The target is a DUF1878 family protein from Bacillaceae.

Target sequence: MEAIHKRLDKIEFHMRLLAKMKEEGEYPFYRMVIEQGLTEEELIEVYKLCAEVNKKMHEQVEEGLLSRSSLLTHFVGMLNIKLDPLSTIRAIQAQEKLYQELMETLLKVSPYR

Starting nanobody, numbered sequentially along the chain: QVQLQESGGGLVQPGGSLRLSCAASGFTISDNNMYWVRQAPEKGLEWVSTILKKEGFIYYKESVKGRFTVSRDNAKNTLYLQMNSLKPEDAAQYYCATVSRSSGRGSSVYRGQGTQVTVSS

Structure prediction before any mutation:
């Protein structure tokens, strides 16, 4: 247990150094993941949420019934509580090309407009 | 030290109303996103509502929208959940929650002990 604890401390220190080595703004969402202490499982769940809301957005567009407020409510309500919704939307928009359209859509809804 | 204390739960008939309170200390509620979540027996936590820091925009789970109202009293540092038209499916232990940075490592979720809402005829 002492050896495992020391290994974890070293890993965490190396992770902090790696985060500092990246250019500020290049991976803003991963920076949030590290700073807020999300696990890999928690990160996967955030991406699953993005995929679900993105699918819903495209289904709504195809049906001519786009409701931006319902998409934002879904995202805010299911987003990992450690992540601030506005900061996360902006960070994912800047980092993840796949979800750029979704995040732009969410930002059009008050109060983010 | 962040502390949250829920109160105001009880037994009501379907269609009844309750007002839950969440007294906060160790932080300012208007500077933090605040959440109402609930847990029915043998179920996971279910999101109910979020009130955003600063301007206080509020989001509700679809099944409670129009029946539940979140408010906060900054002078008392207290969050409220007004629950009207209560249904049996609303019966649960209700918690308020917030997130604050842990010393030197990530963030932690804080919640109180919760308050029980029971809906029965």
């Amino acid at each position: 247990m002492e050896a495992i604890h020391k290994r974890l401390d070293k890993i965490e220190f190396h992770m902090r150094l790696l985060a500092k080595m990246k250019e500020e703004g290049e991976y803003p969402f991963y920076r949030m993941v590290i700073e807020q202490g999300l696990t890999e499982e928690e990160l996967i769940e955030v991406y699953k949420l993005c995929a679900e809301v993105n699918k819903k957005m495209h289904e709504q567009v195809e049906e001519g019934l786009l409701s931006r407020s319902s998409l934002l409510t879904h995202f805010v309500g299911m987003l990992n509580i450690k992540l601030d919704p506005l900061s996360t939307i902006r960070a994912i928009q800047a980092q993840e090309k796949l979800y750029q359209e979704l995040m732009e859509t969410l930002l059009k809804v008050s109060p983010y407009r | 030290q962040v502390q949250l204390q829920e109160s105001g739960g009880g037994l009501v008939q379907p269609g009844g109303s309750l007002r839950l309170s969440c007294a906060a200390s160790g932080f300012t509620i208007s500077d933090n996103n605040m959440y109402w979540v609930r847990q029915a027996p043998e179920k996971g936590l279910e999101w109910v509502s979020t009130i955003l820091k600063k301007e206080g925009f509020i989001y509700y789970k679809e099944s409670v929208k129009g029946r539940f109202t979140v408010s906060r009293d900054n002078a008392k540092n207290t969050l409220y959940l007004q629950m009207n038209s209560l249904k049996p499916e609303d019966a649960a232990q209700y918690y308020c929650a917030t997130v604050s940075r842990s010393s030197g490592r990530g963030s932690s979720v804080y919640r109180g002990q919760g308050t029980q809402v029971t809906v029965s005829s």

The structures and the effect of each change on binding are computed predictions, not measurements.

The candidate with phenylalanine 57 to glutamate, arginine 105 to serine and glycine 106 to isoleucine is predicted to fall far short of the starting design. Originally, Phe57 in CDR2 rests on target Pro111, while in CDR3 Arg105 grazes target Glu12 and Gly106 skims target Glu35, Gln36 and Gly37. The candidate cannot be placed reliably on the target, and no single change can be blamed. The starting design stays.

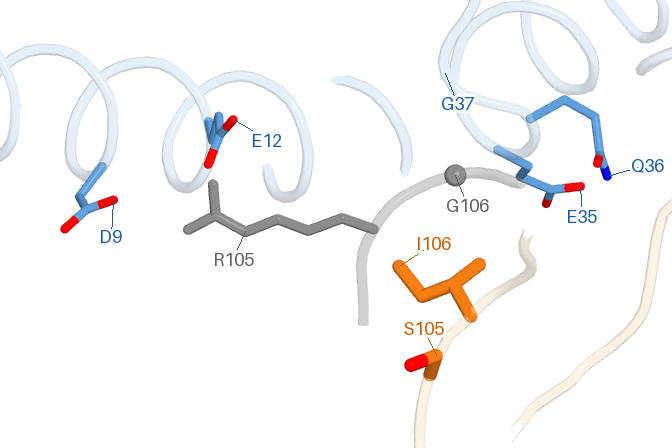
Glycine 106 to isoleucine and arginine 105 to serine, laid onto the earlier pose near target Glu12, Glu35, Gln36 and Gly37, with old side chains gray, new ones orange and target residues blue. Throughout, dashed lines are the polar contacts of just the one model drawn; the text goes by what most predictions agree on, which may be fewer bonds.

For phenylalanine 57 to alanine, the prediction is a gain in binding. Alanine still lies against target Pro111, so this contact needs no aromatic ring. The smaller side chain may let CDR2 settle more easily against the target loop, though the contacts do not show why it helps. This becomes the best design so far.

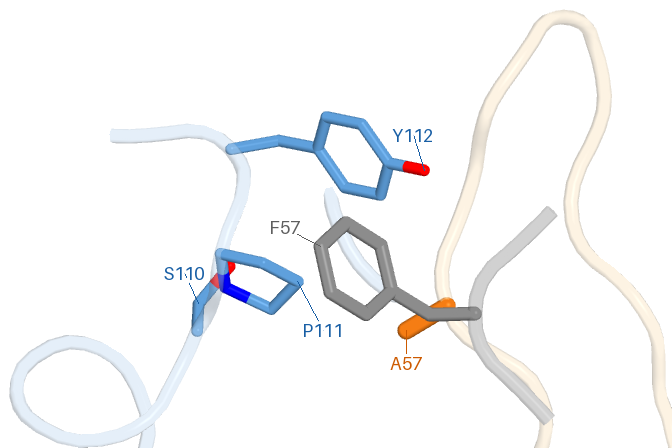
Phenylalanine 57 to alanine beside target Ser110, Pro111 and Tyr112.

Changing valine 99 to alanine, serine 100 to leucine and serine 103 to glutamate stabilizes binding in the prediction. All three sit in CDR3. Ala99 keeps valine's contacts with target Ile81 and Lys82, and binder Ser107 now also meets that lysine. Positions 100 and 103 have no consistent target contact before or after. Less bulk at 99 may let the loop sit closer, but the credit belongs to the set. All three join Ala57 in the best design so far.

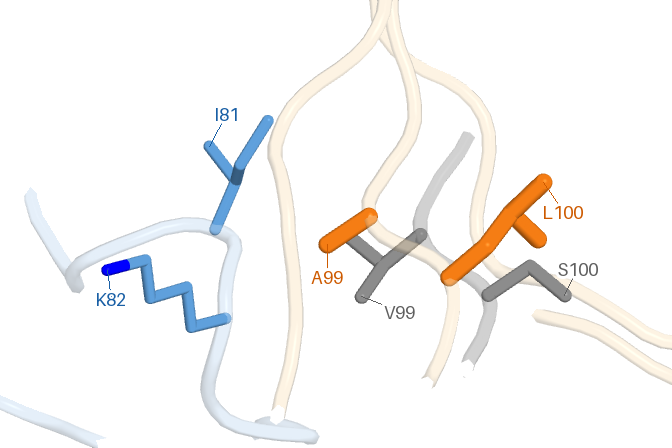
Valine 99 to alanine and serine 100 to leucine, with target Ile81 and Lys82.

With glycine 106 to isoleucine, the nanobody is expected to bind worse. Gly106 only brushes target residues 35 to 37. Isoleucine makes fuller contact with target Gly37, but binder Ala57 loses target Pro111. A branched residue in place of flexible glycine may shift the binder, buying a local contact at the expense of a distant one. Glycine stays.

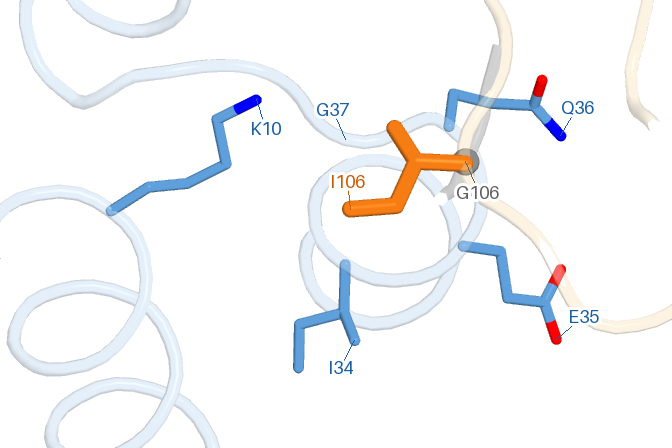
Glycine 106 to isoleucine near target Glu35, Gln36 and Gly37.

The candidate with alanine 97 to isoleucine is predicted to underperform the best design so far by a wide margin. Ala97, at the base of CDR3, just reaches target Ile81. A larger hydrophobic group could in principle build on that contact, but no dependable complex emerges, which suggests there is little room here. Alanine is kept.

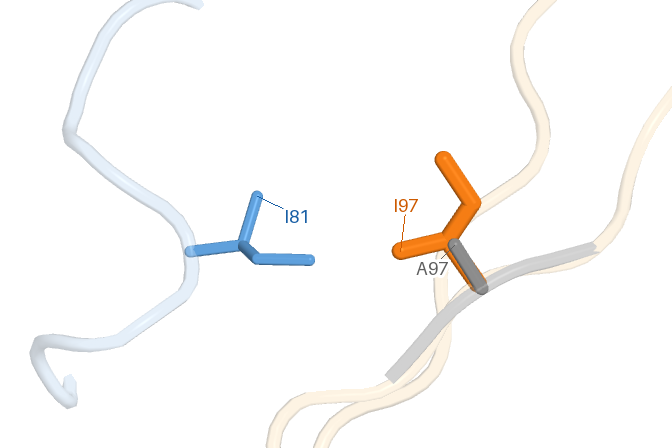
Alanine 97 to isoleucine, laid onto the earlier pose beside target Ile81.

For tyrosine 35 to histidine, serine 107 to glutamine and valine 109 to threonine, the prediction is essentially no change in binding. His35 in CDR1 still meets target Ile81, and Thr109 in CDR3, similar in shape to valine, still meets target Ile81 and Lys82. Gln107, neutral and polar like serine, preserves the hydrogen bonding to target Gln36. Binder Arg101 picks up a hydrogen bond to the backbone of target Glu35, with no net benefit. The set is not carried forward.

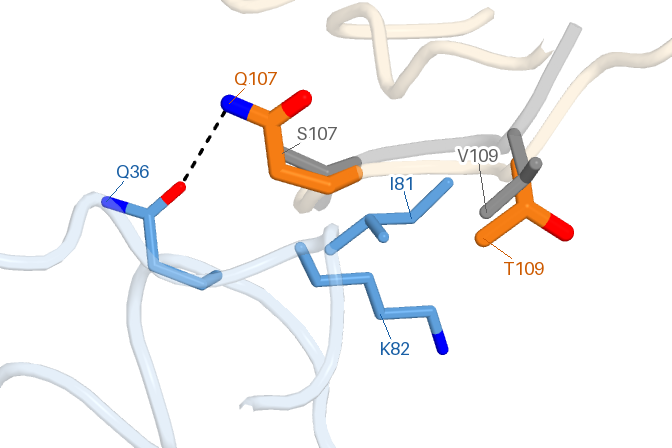
Serine 107 to glutamine and valine 109 to threonine, with target Gln36, Ile81 and Lys82.

Changing asparagine 33 to methionine, alanine 57 to isoleucine and arginine 105 to tryptophan strongly destabilizes modelled binding. In CDR1, Asn33's hydrogen bond to target Asp84 gives way to simple packing against Asp84 and Pro85. Position 57 moves from target Pro111 to Tyr112. Arg105, which in the best design so far forms a salt bridge with target Glu2 despite the nearby positive charge of target Arg7, becomes a tryptophan lying on target Ile34 and Glu35. Binder Gly106 gains a backbone hydrogen bond to that glutamate. The lost polar pairings may outweigh the new contacts, though the changes cannot be separated. None is kept.

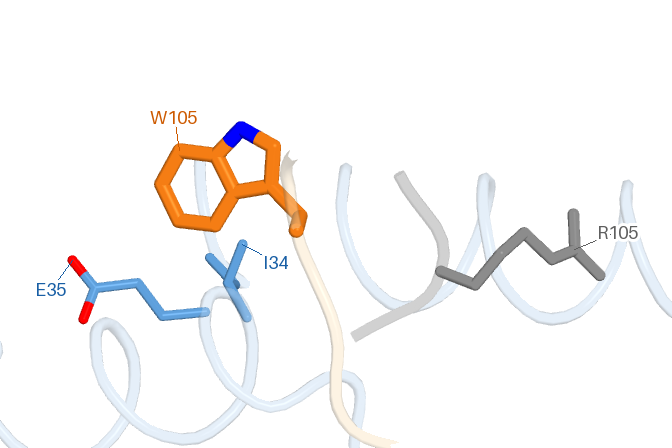
Arginine 105 to tryptophan near target Ile34 and Glu35, with the old binder laid onto the new pose.

With alanine 57 to valine, isoleucine 58 to threonine and serine 102 to aspartate, the nanobody is expected to bind about as well as before. Val57 holds on to target Pro111 and also reaches Tyr112, so a modest increase in size seems acceptable here. Binder positions 58 and 102 make no lasting target contact in either form. The best design so far stands.

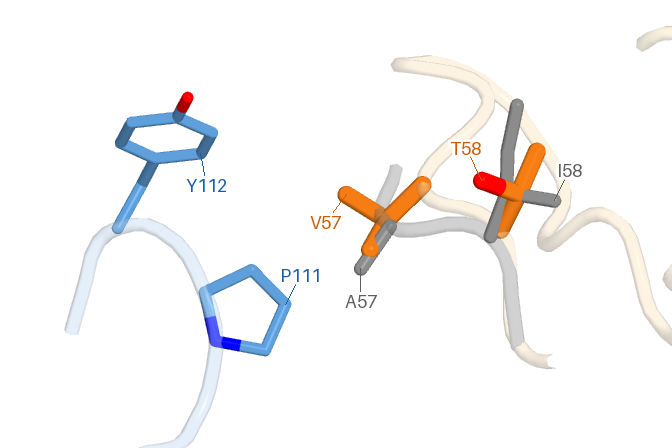
Alanine 57 to valine and isoleucine 58 to threonine, with target Pro111 and Tyr112.

The candidate with alanine 99 to arginine trails far behind the best design so far in predicted binding. Ala99 tucks against target Ile81 and Lys82, whereas the arginine version finds no convincing placement. A long, positive side chain probably crowds this spot, and the target lysine may add repulsion. Alanine stays.

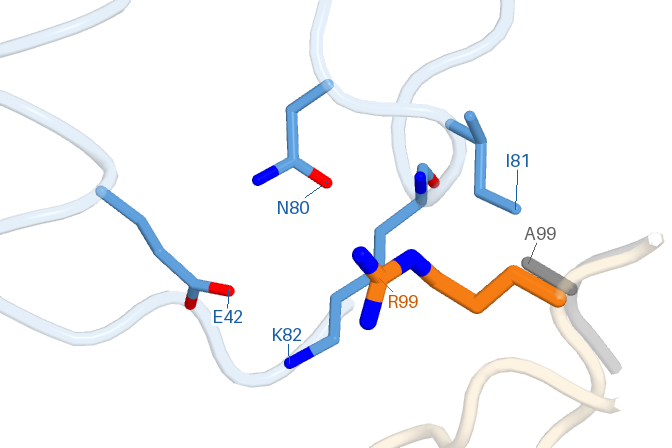
Alanine 99 to arginine, laid onto the earlier pose near target Asn80, Ile81 and Lys82.

For glutamate 55 to tryptophan, the prediction is no real change in binding. Glu55 in CDR2 has no regular partner on the target, while tryptophan reaches target Tyr112 and Arg113. These residues end the target chain, where mobility may make extra contact worth little. The change is not adopted.

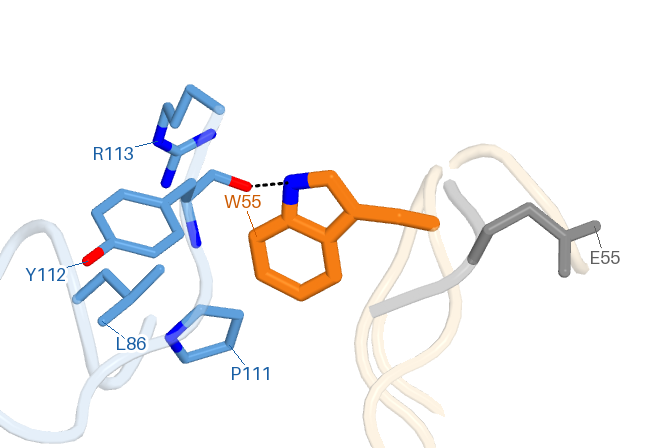
Glutamate 55 to tryptophan near target Pro111, Tyr112 and Arg113.

Changing tyrosine 35 to tryptophan, arginine 101 to histidine and arginine 105 to glutamate destabilizes computed binding. Trp35 remains on target Ile81, and His101 hydrogen bonds to target Gln36, which Arg101 only grazed. Glu105 reverses the charge, gives up the salt bridge to target Glu2 and finds no stable replacement. That loss is a plausible cause, but so is the larger ring at 35. The set is dropped.

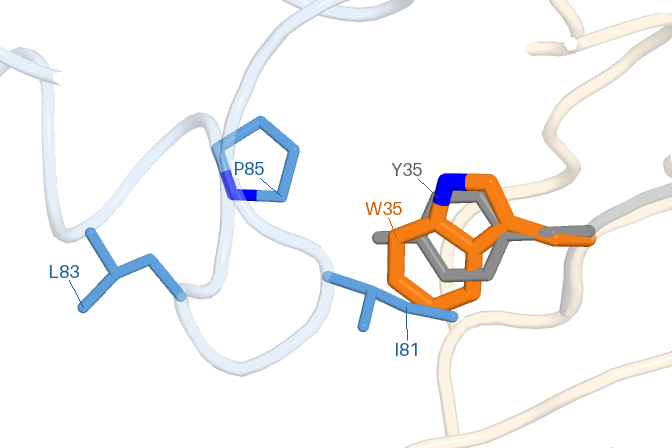
Tyrosine 35 to tryptophan near target Ile81, Leu83 and Pro85.

With serine 107 to leucine, the nanobody is expected to bind far worse. Ser107 hydrogen bonds to target Gln36, both backbone to backbone and through a side chain, and nestles against target Lys82. Leucine yields no trustworthy arrangement of the two proteins. Since glutamine is tolerated here in an earlier combination, lost polarity or awkward branching is a likelier reason than size alone. Serine is kept.

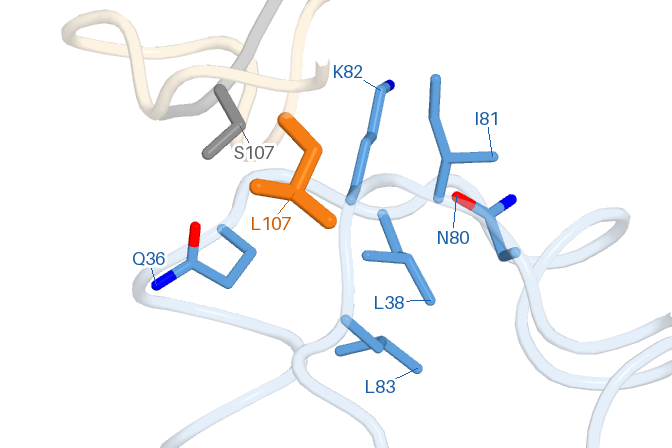
Serine 107 to leucine, laid onto the earlier pose near target Gln36, Ile81 and Lys82.

The candidate with asparagine 33 to histidine, alanine 99 to asparagine and glycine 106 to tyrosine is predicted to bind much more weakly than the best design so far. Each change adds bulk at the interface: position 33 faces target Asp84, 99 faces target Ile81 and Lys82, and 106 borders target Gly37. Crowding is plausible, but the complex is too uncertain to show where. None of the changes is retained.

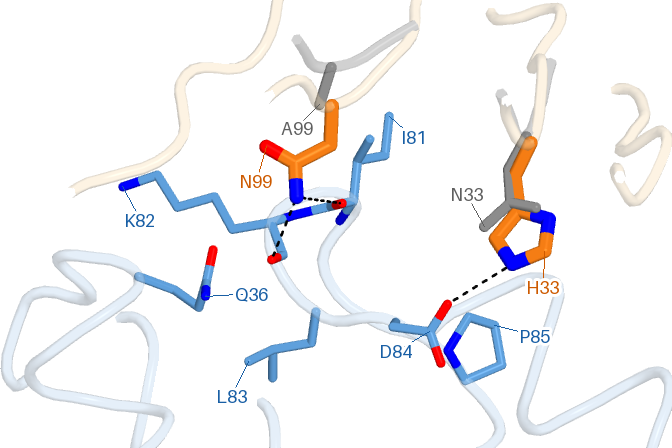
Alanine 99 to asparagine and asparagine 33 to histidine, with target Ile81, Lys82, Asp84 and Pro85.

For tyrosine 59 to tryptophan, the prediction is about equal binding. Tyr59 in CDR2 lies on Leu72 and Val76 of a target helix, and tryptophan covers these along with Thr73. This largely hydrophobic surface appears to accept either ring without rewarding the larger one. Tyrosine stays.

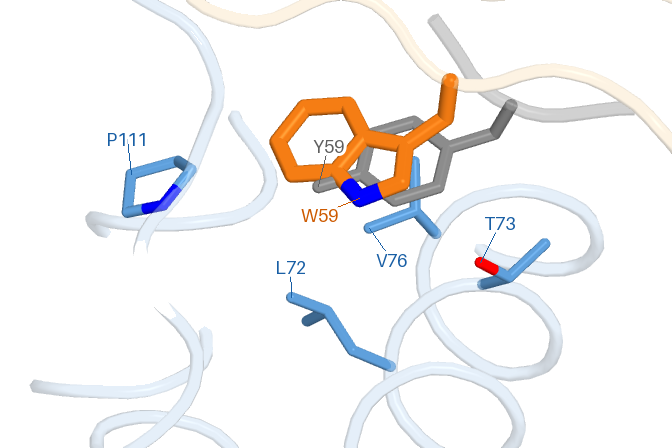
Tyrosine 59 to tryptophan beside target Leu72, Thr73 and Val76.

Changing asparagine 33 to arginine, alanine 57 to valine and tyrosine 59 to glutamine sharply destabilizes predicted binding. No reliable complex remains to inspect. Val57 is tolerated in an earlier candidate, so suspicion falls on the other two changes. Arginine may be too long to replace asparagine opposite target Asp84, despite its complementary charge, and glutamine takes the aromatic cover off target Leu72 and Val76. The candidate is set aside.

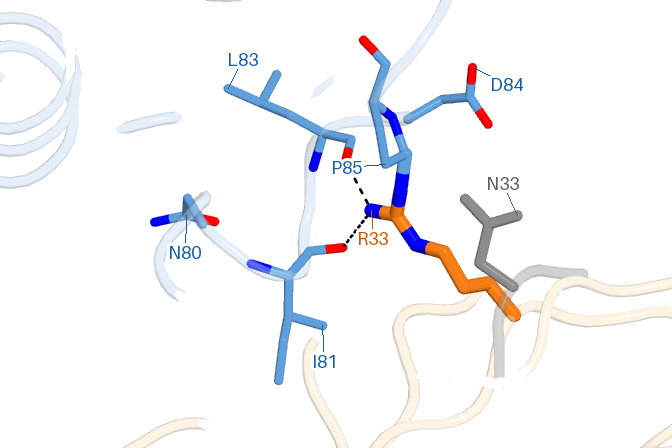
Asparagine 33 to arginine near target Ile81, Asp84 and Pro85.

With alanine 99 to tryptophan, the nanobody is expected to bind far more weakly. A large double ring replaces the methyl group facing target Ile81 and Lys82, and the binder's position becomes uncertain. Because uncharged tryptophan fares as poorly as arginine, lack of space is the simplest explanation for both. Alanine is retained.

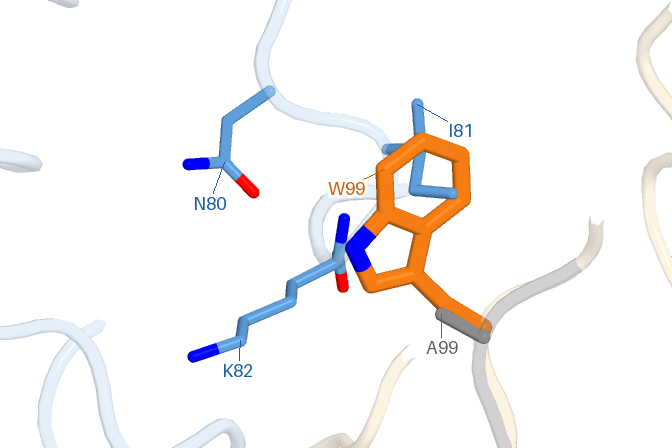
Alanine 99 to tryptophan, laid onto the earlier pose near target Asn80, Ile81 and Lys82.

The candidate with serine 107 to aspartate is predicted to underperform the best design so far. Aspartate loses serine's hydrogen bonding to target Gln36 and its contact with target Lys82, forming no salt bridge in return. Binder Ala57 also slips from target Pro111 to Tyr112, suggesting that the whole binder shifts. A charge may be costly to bury where a neutral polar group fits. Serine stays.

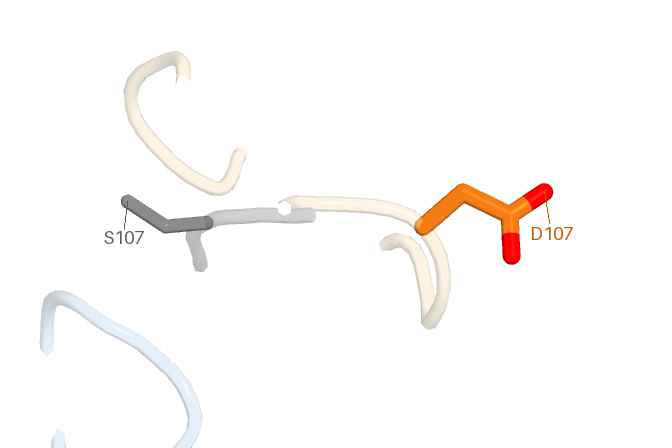
Serine 107 to aspartate, with the old binder laid onto the new pose and no target residue close enough to draw.

For asparagine 33 to tryptophan, leucine 52 to tyrosine and arginine 105 to glutamine, the prediction is a large loss of binding. The changes replace the hydrogen bond partner of target Asp84, enlarge the CDR2 side chain resting on target Pro85, and remove the charge paired with target Glu2. Any of these could matter, and without a well-defined complex their effects cannot be told apart. None is carried forward.

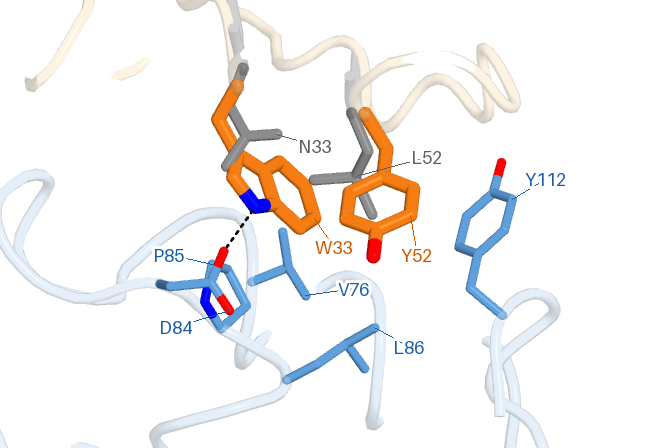
Asparagine 33 to tryptophan and leucine 52 to tyrosine, with target Val76, Asp84, Pro85 and Tyr112.

The best design overall carries phenylalanine 57 to alanine, valine 99 to alanine, serine 100 to leucine and serine 103 to glutamate. It is predicted to bind far better than the starting nanobody, with moderate confidence in the modelled interface.

Final sequence: QVQLQESGGGLVQPGGSLRLSCAASGFTISDNNMYWVRQAPEKGLEWVSTILKKEGAIYYKESVKGRFTVSRDNAKNTLYLQMNSLKPEDAAQYYCATALRSEGRGSSVYRGQGTQVTVSS

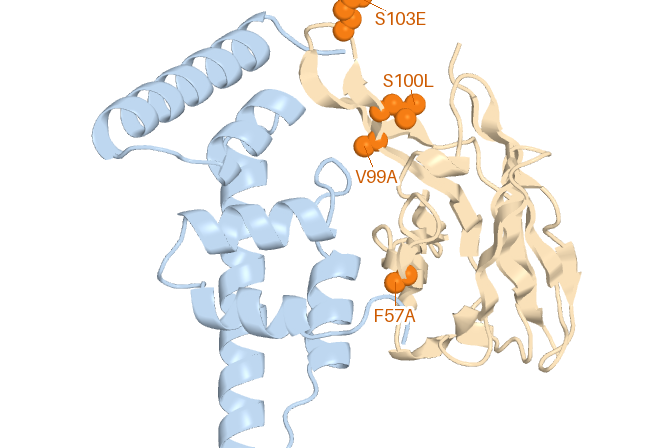
The whole final complex, with the target pale blue, the binder pale orange and the side chains that differ from the start as orange spheres.

The predictions favor a binder that fits closely around the target loop from Ile81 to Pro85. Binder Tyr35, Ala99 and Val109 gather on target Ile81, the latter two also touching Lys82, while binder Leu52 covers target Pro85. Small side chains are preferred at binder positions 97 and 99, where isoleucine at the first, or arginine or tryptophan at the second, is enough for a large predicted loss. Binder Asn33 hydrogen bonds to target Asp84 and looks worth keeping: every candidate replacing it fares far worse, although each also carries other changes.

Opposite target Gln36, the predictions favor a neutral polar residue at binder position 107, serine or possibly glutamine, over leucine or aspartate. Next to it, glycine at 106 is preferred to isoleucine. Binder Arg105 supplies a salt bridge to target Glu2, though its value is never tested alone.

On the CDR2 side, alanine at 57 is favored over phenylalanine against target Pro111. Either tyrosine or tryptophan at 59 suits the target helix at Leu72 and Val76, which binder Trp47 and Thr50 also contact. Added contact from tryptophan at 55 or 59 brings no predicted gain. Overall, the predictions favor keeping the polar pairings and avoiding extra bulk where the two proteins already sit close.